Researcher: The target is the pre-16S rRNA-processing nuclease YqgF from Okeania.

Target sequence: MILGFDPGSQKCGIALMDREKKLHYHQVIESLEVVKTIKNLYQKFDIDLIVIGDQTTSKIWKQSLTKIISKTVPIIKIDERYSSLEARDRYWQMYPPQGIFRLIPLGMRIPPKPVDDIVAIILIERYLKNDSLYSRAISF

Starting minibinder: MKKLLKFFIKQFRESLKLEIKVYKEYIENPDEESEKYFKIVMDEAKKLSNFFKLIVKLKIKEKRRRQ

Folding the sequences together gives this model.
């Protein structure tokens, strides 16, 4: 099972997806609680890979994660460019607009909730979509 | 009307933030795959301008009713 992680200063996105693209867990977690949450998920699920967004703080988060998971579990950076735009659109696919949001043009319909967990889903999907392209990013 | 206008202004502001984030990401590495995202945001920016004009028109009409 693959863990997706979108780190942030106040809130983080977490997702668990299997290699058949079935989503088992996704939540937006306060950054102070995220290490504990990942540790609990690691104990419950057979996590064999972690994908993390390619952000300036990813190095610090990687160091924190290696303290609570096996060193045999690889932690791979995934290109997260434009993932916020994709997550916006993905939110409305998952949660079709209701009420006042139906009055807003699609390109201006900003989700009312944080979408960091959806970004984490996108990171896993980017890894799975093209092993040759994203495998080249890992090799580089 | 006041609550609705406040909501539209918030959606406008948050849309600008996302647009700016995408522009920054494009400028950092303008490659061929990035072009589709840039085009999406450019088209949405044109629509955002039109939406802002509507917000201003609604605010002017609200002010005239109170006078």

Modeller: Every judgment of binding here rests on predicted interfaces, so structures and outcomes alike are computed, not measured.

Researcher: What does Gln11→Gly do in the binder's first helix?

Modeller: It is computed to be strongly unfavorable. Gln11 only brushes the target's Phe101, Ile104, Met108, Arg109 and Ile110, yet with glycine the binder cannot be placed reliably. Glycine removes the side chain and tends to loosen helices, and either could matter. The starting design remains the template.

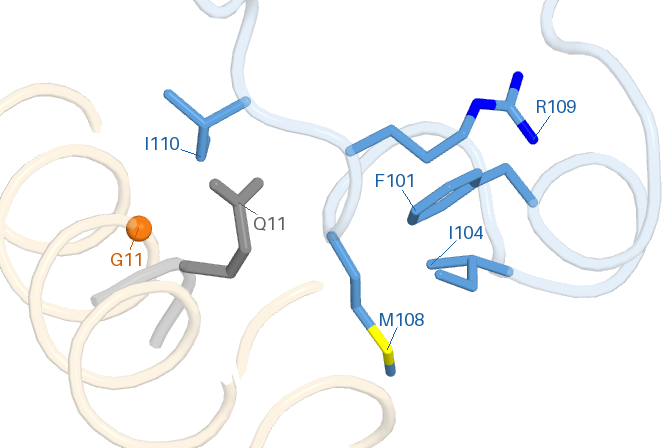
Gln11→Gly, with the old side chain in gray, the new residue in orange, and target Phe101, Ile104, Met108, Arg109 and Ile110 in blue. In every panel, a dashed line is a polar contact in that particular model; some don't hold up in repeat predictions, and the text doesn't count them.

Researcher: And Phe7→Trp + Leu48→Pro, one in each helix?

Modeller: That pair is also computed to be strongly unfavorable. In the template, Phe7 rests against target Ile100, Phe101 and Ile104, and Leu48 against target Met108. The variant has no dependable bound arrangement to compare. Proline may disrupt the second helix and tryptophan may crowd the hydrophobic patch, but their effects cannot be separated.

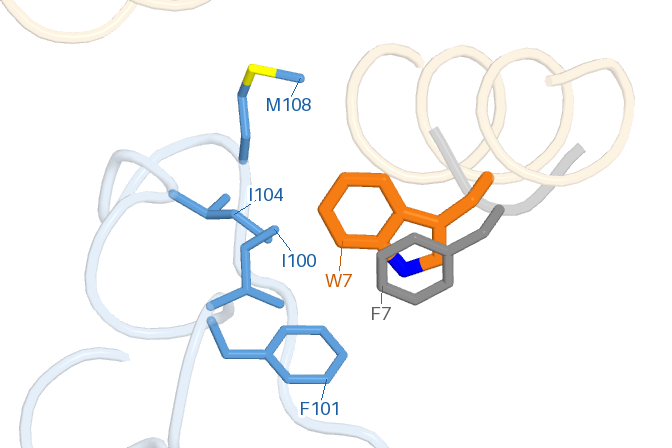
Phe7→Trp, with target Ile100, Phe101, Ile104 and Met108.

Researcher: How does Phe12→Trp fare in the first helix?

Modeller: The computed effect is unfavorable. Phe12 grazes target Met108, whereas tryptophan finds no consistent partner. Binder Asn29 and Ser34 also lose their hydrogen bonds to target Arg81, so the larger ring may shift how the binder sits.

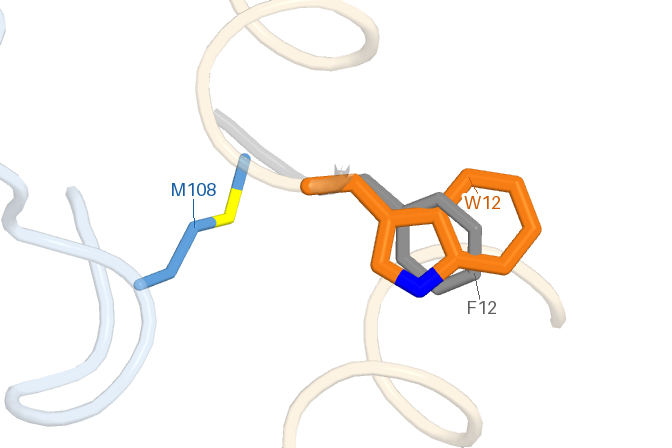
Phe12→Trp beside target Met108.

Researcher: What about Glu25→Trp, near the end of that helix?

Modeller: It is computed to be unfavorable. Both side chains lie against target Arg81 and Tyr82, but only glutamate hydrogen-bonds to the Tyr82 backbone. Binder Lys21 also loses target Ser84, and binder Val22 loses target Leu85. A bulky ring seems a poor replacement for a hydrogen-bond acceptor here.

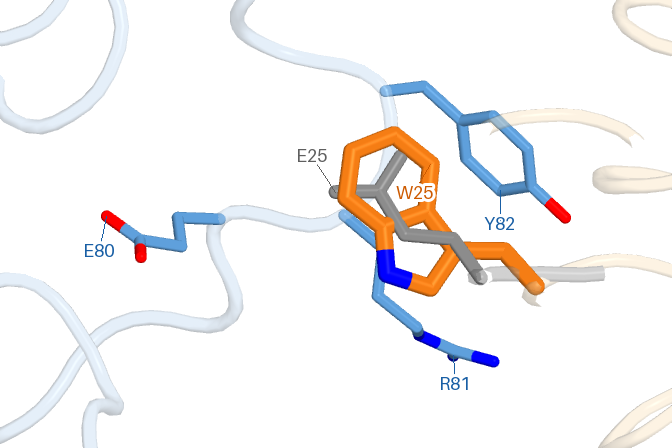
Glu25→Trp, with target Glu80, Arg81 and Tyr82.

Researcher: What comes of Leu18→Ile + Glu44→Arg, in the first and second helices?

Modeller: Together they are computed to be about neutral, and the template stays. Leu18 contacts target Ser84, Leu85 and Arg88, while isoleucine keeps only Arg88. Binder position 44 trades a salt bridge with target Arg88 for one with Asp89, as suits its reversed charge. Elsewhere, binder Glu25 and Glu33 gain salt bridges to target Arg81, while binder Lys21 loses target Ser84. The gains and losses may cancel.

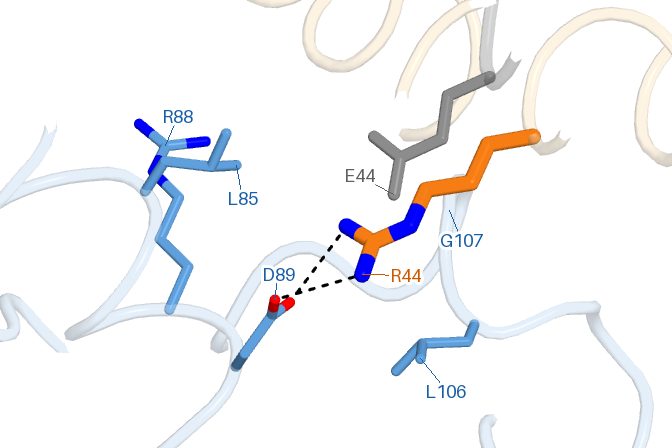
Glu44→Arg, with target Leu85, Arg88, Asp89, Leu106 and Gly107.

Researcher: And Asn29→Gln, in the loop between the helices?

Modeller: This substitution is computed to be favorable, and the variant becomes the template. The backbone hydrogen bond to target Arg81 persists, and glutamine now also leans against that arginine. Its extra methylene probably supplies the reach while keeping the loop polar.

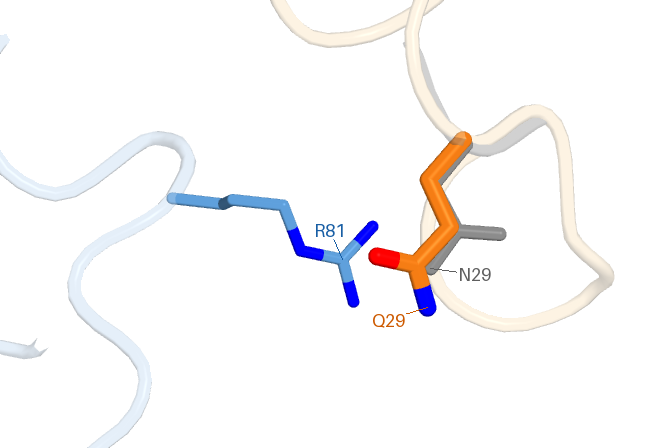
Asn29→Gln beside target Arg81.

Researcher: What does Val41→Ala do in the second helix?

Modeller: Against the new template, it is computed to be unfavorable. Valine makes marginal contact with target Leu85, and alanine makes none that lasts. The missing methyl groups may help fill the space beside that leucine or support the binder's own fold.

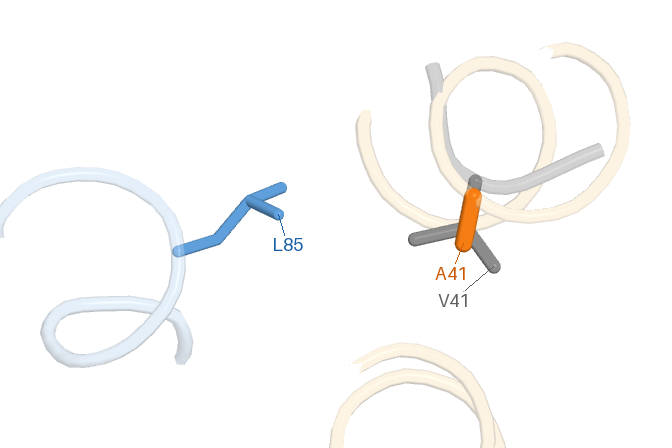
Val41→Ala beside target Leu85.

Researcher: How about Gln11→Val in the first helix?

Modeller: The computed outcome is strongly unfavorable. In this template, Gln11 sits against target Ile104 and hydrogen-bonds to the backbone of Met108 and Ile110. With valine, no trustworthy complex emerges. Like glycine, valine lacks the side-chain amide, which suggests that those bonds matter.

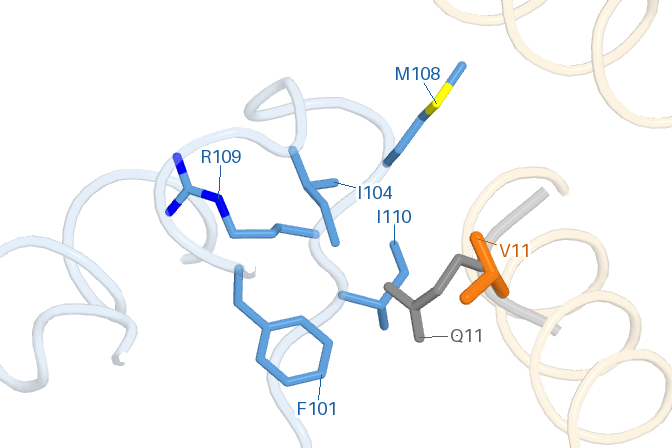
Gln11→Val, with target Phe101, Ile104, Met108, Arg109 and Ile110.

Researcher: And Lys21→Gln, farther along that helix?

Modeller: It is computed to make little difference and is not kept. Lysine both presses against target Ser84 and hydrogen-bonds to it, while glutamine retains just the bond. A neutral polar group appears to serve that hydroxyl about as well as a charged one.

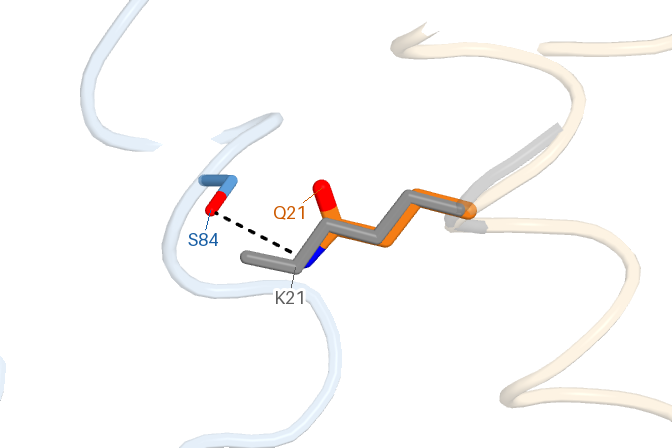
Lys21→Gln beside target Ser84.

Researcher: What happens with Glu33→Val, early in the second helix?

Modeller: That is computed to be unfavorable by a wide margin. Glutamate only skims target Arg81, while valine settles against target Tyr82. Binder Tyr37 gains target Leu85, but binder Val22 loses it, and binder Tyr26 loses its backbone hydrogen bond to Tyr82. Removing a negative charge near the arginine may unsettle this region, though the contacts do not fully explain so large an effect.

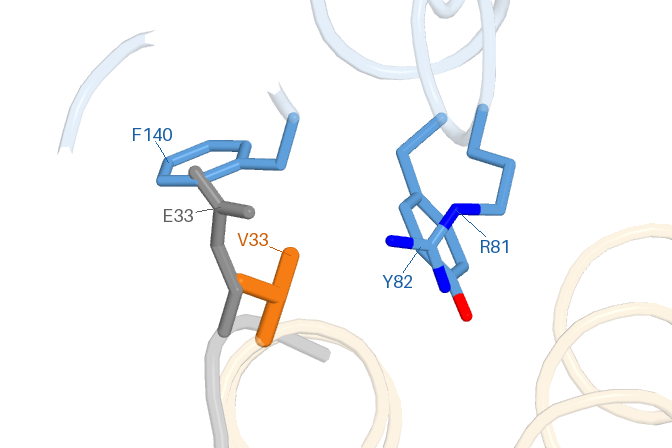
Glu33→Val, with target Arg81, Tyr82 and Phe140.

Researcher: What about Phe7→Met + Phe51→Leu, one in each helix?

Modeller: The combination is computed to be unfavorable. Methionine keeps target Ile100 and Phe101 but loses Ile104, while leucine keeps target Met108 and adds Pro105. Binder Gln11 and Val41 also gain contacts. Aromatic rings may cover this hydrophobic surface better, but neither substitution can be blamed individually.

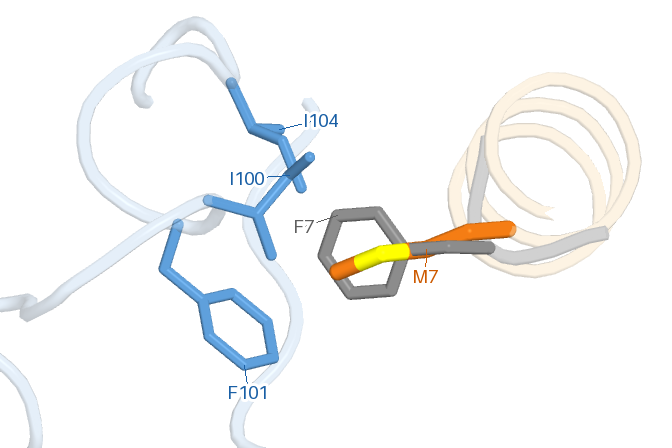
Phe7→Met, with target Ile100, Phe101 and Ile104.

Researcher: And Ile40→Gln + Phe52→Met, both in the second helix?

Modeller: This pair is computed to be favorable, and both enter the template. Ile40 scarcely reaches target Leu85, whereas glutamine lies against it and hydrogen-bonds to target Asp89. Met52 brushes target Met108, where Phe52 has no regular partner. Binder Tyr37 and Val41 also close onto Leu85, although binder Ser15 loses a hydrogen bond to the Met108 backbone. Glutamine plausibly suits the boundary between a leucine and an acid, but the gain belongs to the pair.

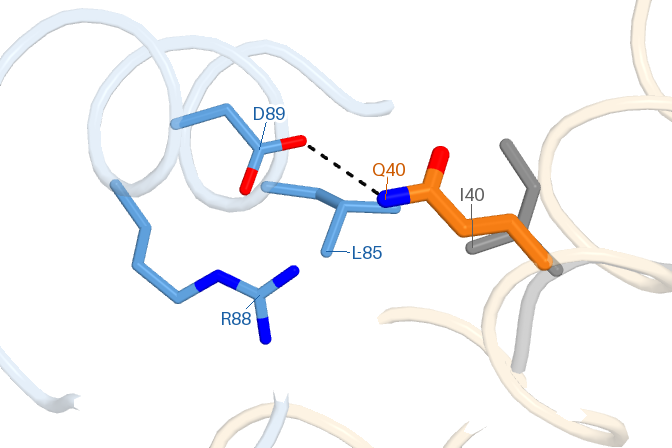
Ile40→Gln, with target Leu85, Arg88 and Asp89.

Researcher: How does Leu48→Ala fare in the same helix?

Modeller: It too is computed to be favorable and is carried forward. Alanine contacts target Met108 just as leucine does, and binder Ser15 loses a hydrogen bond to the backbone of target Gly107, so the contacts do not explain the gain. Perhaps a small, helix-friendly residue leaves the methionine more room.

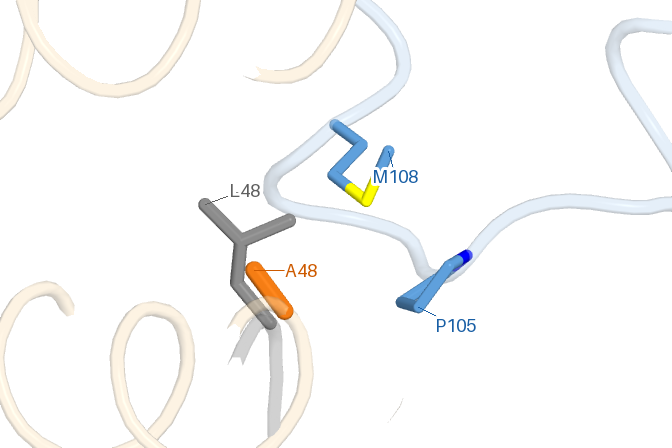
Leu48→Ala, with target Pro105 and Met108.

Researcher: What does Gln11→Gly do on this template?

Modeller: Again it is computed to be strongly unfavorable. Glutamine nestles against target Ile104 and Met108 and bonds to the backbone of Met108 and Ile110. Glycine has only faint contact with target Gly107, Met108 and Ile110. Binder Phe7 also loses target Ile100, and binder Ser15 moves from Met108 and Ile110 to Gly107. The glutamine appears to anchor the helix on this target loop.

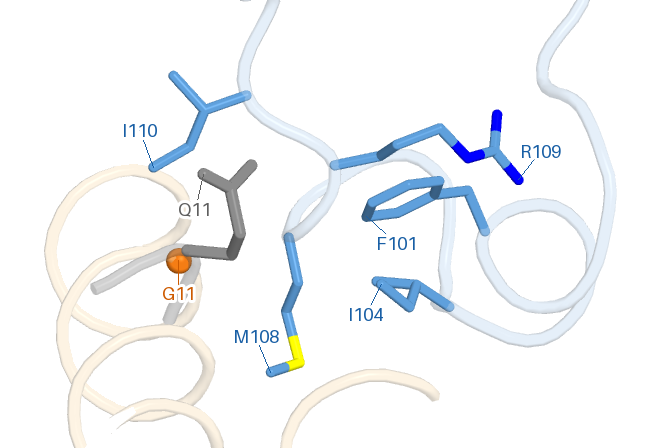
Gln11→Gly, with target Phe101, Ile104, Met108, Arg109 and Ile110.

Researcher: And Glu19→His, in the first helix?

Modeller: The computed result is essentially neutral, so the template stands. Glutamate has no stable target contact, and histidine only grazes target Arg88 and Gly107, while binder Ser15 loses target Met108. Position 19 seems peripheral.

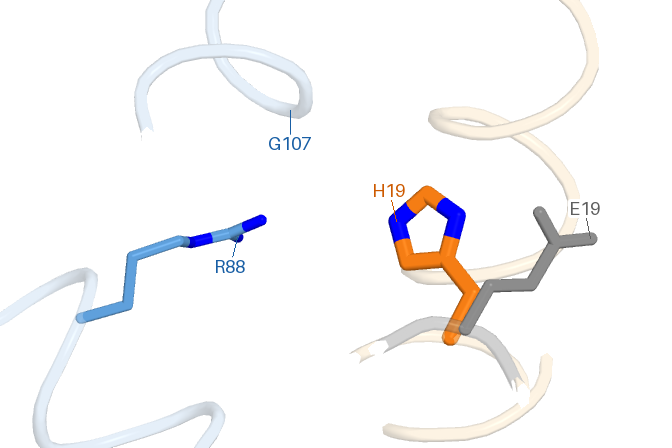
Glu19→His, with target Arg88 and Gly107.

Researcher: What about its neighbor, Leu18→Thr?

Modeller: That one is computed to be unfavorable. Leucine spans target Ser84, Leu85 and Arg88, while threonine hardly reaches Leu85. Hydrogen bonds from binder Gln11 to target Ile110 and from binder Lys21 to Ser84 disappear, although binder Glu33 gains a salt bridge to target Arg81. Since isoleucine is tolerated in the earlier pair, threonine may be too small and polar.

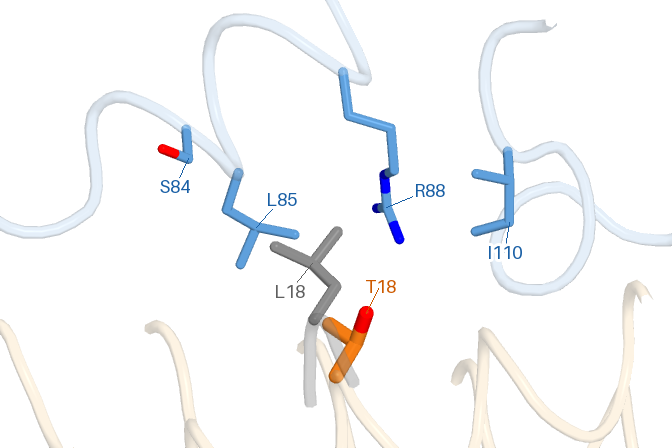
Leu18→Thr, with target Ser84, Leu85, Arg88 and Ile110.

Researcher: How does Phe12→Tyr + Leu16→Val fare in the first helix?

Modeller: It is computed to be roughly neutral and is not adopted. Phe12 now sits firmly against target Met108, and tyrosine touches it more lightly. Neither residue at binder position 16 engages the target steadily. Tyrosine may be tolerated because it is closer to phenylalanine in size than tryptophan is.

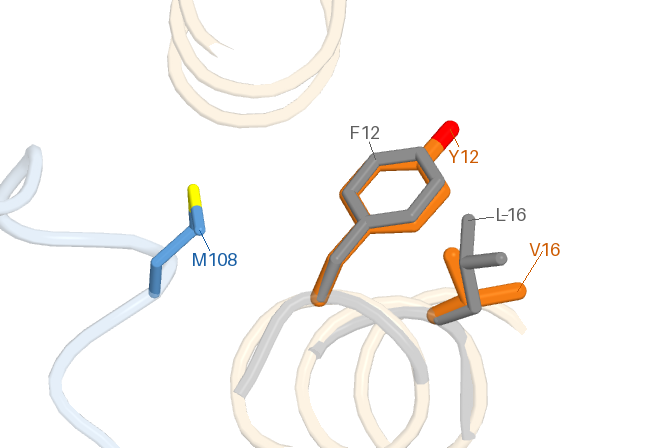
Phe12→Tyr + Leu16→Val, with target Met108.

Researcher: And Leu4→Val, near the binder's amino terminus?

Modeller: No appreciable change is computed, and leucine stays. Both side chains meet target Ile100, so a smaller hydrophobic group seems sufficient at this edge.

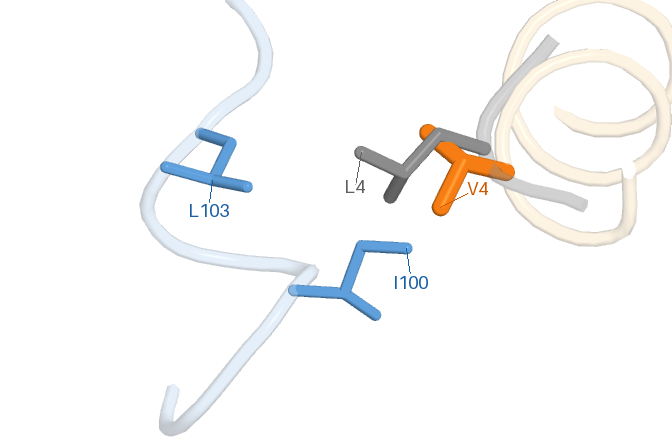
Leu4→Val, with target Ile100 and Leu103.

Researcher: Which design is best overall?

Modeller: The one carrying Asn29→Gln + Ile40→Gln + Leu48→Ala + Phe52→Met. It is computed to be far more favorable than the start, and its interface is predicted with confidence.

Final sequence: MKKLLKFFIKQFRESLKLEIKVYKEYIEQPDEESEKYFKQVMDEAKKASNFMKLIVKLKIKEKRRRQ

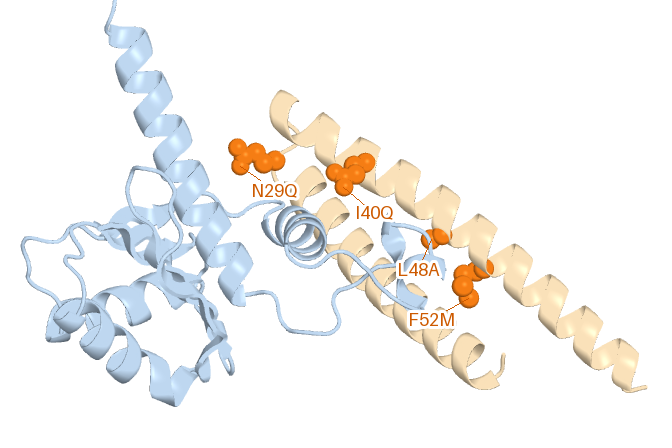
The final complex, with the target in pale blue, the binder in pale orange and the side chains that differ from the start as orange spheres.

Researcher: What does this target want from a binder?

Modeller: The predictions favor two helices covering two patches. At the target's hydrophobic patch, from Ile100 to Ile110, they favor glutamine at binder position 11 to bond with the loop backbone. Around it sit the binder's nonpolar Leu4, Phe7, Phe8, Phe12 and Phe51, with alanine preferred over leucine at 48.

At the mixed patch, from target Arg81 to Asp89, they favor hydrophobic side chains at binder positions 18 and 41, beside target Leu85, surrounded by polar partners. Binder Glu25, Gln29, Asp31 and Ser34 engage target Arg81 or Tyr82, and either lysine or glutamine at 21 serves target Ser84. Binder Tyr37 and Glu44 pair with target Glu86 and Arg88, respectively. Binder Gln40, favored together with Met52, reaches target Asp89.

In the binder, the predictions weigh most heavily against glycine or valine at 11, valine at 33, and Phe7→Trp + Leu48→Pro. They also disfavor tryptophan at 12 or 25, threonine at 18, alanine at 41, and Phe7→Met + Phe51→Leu.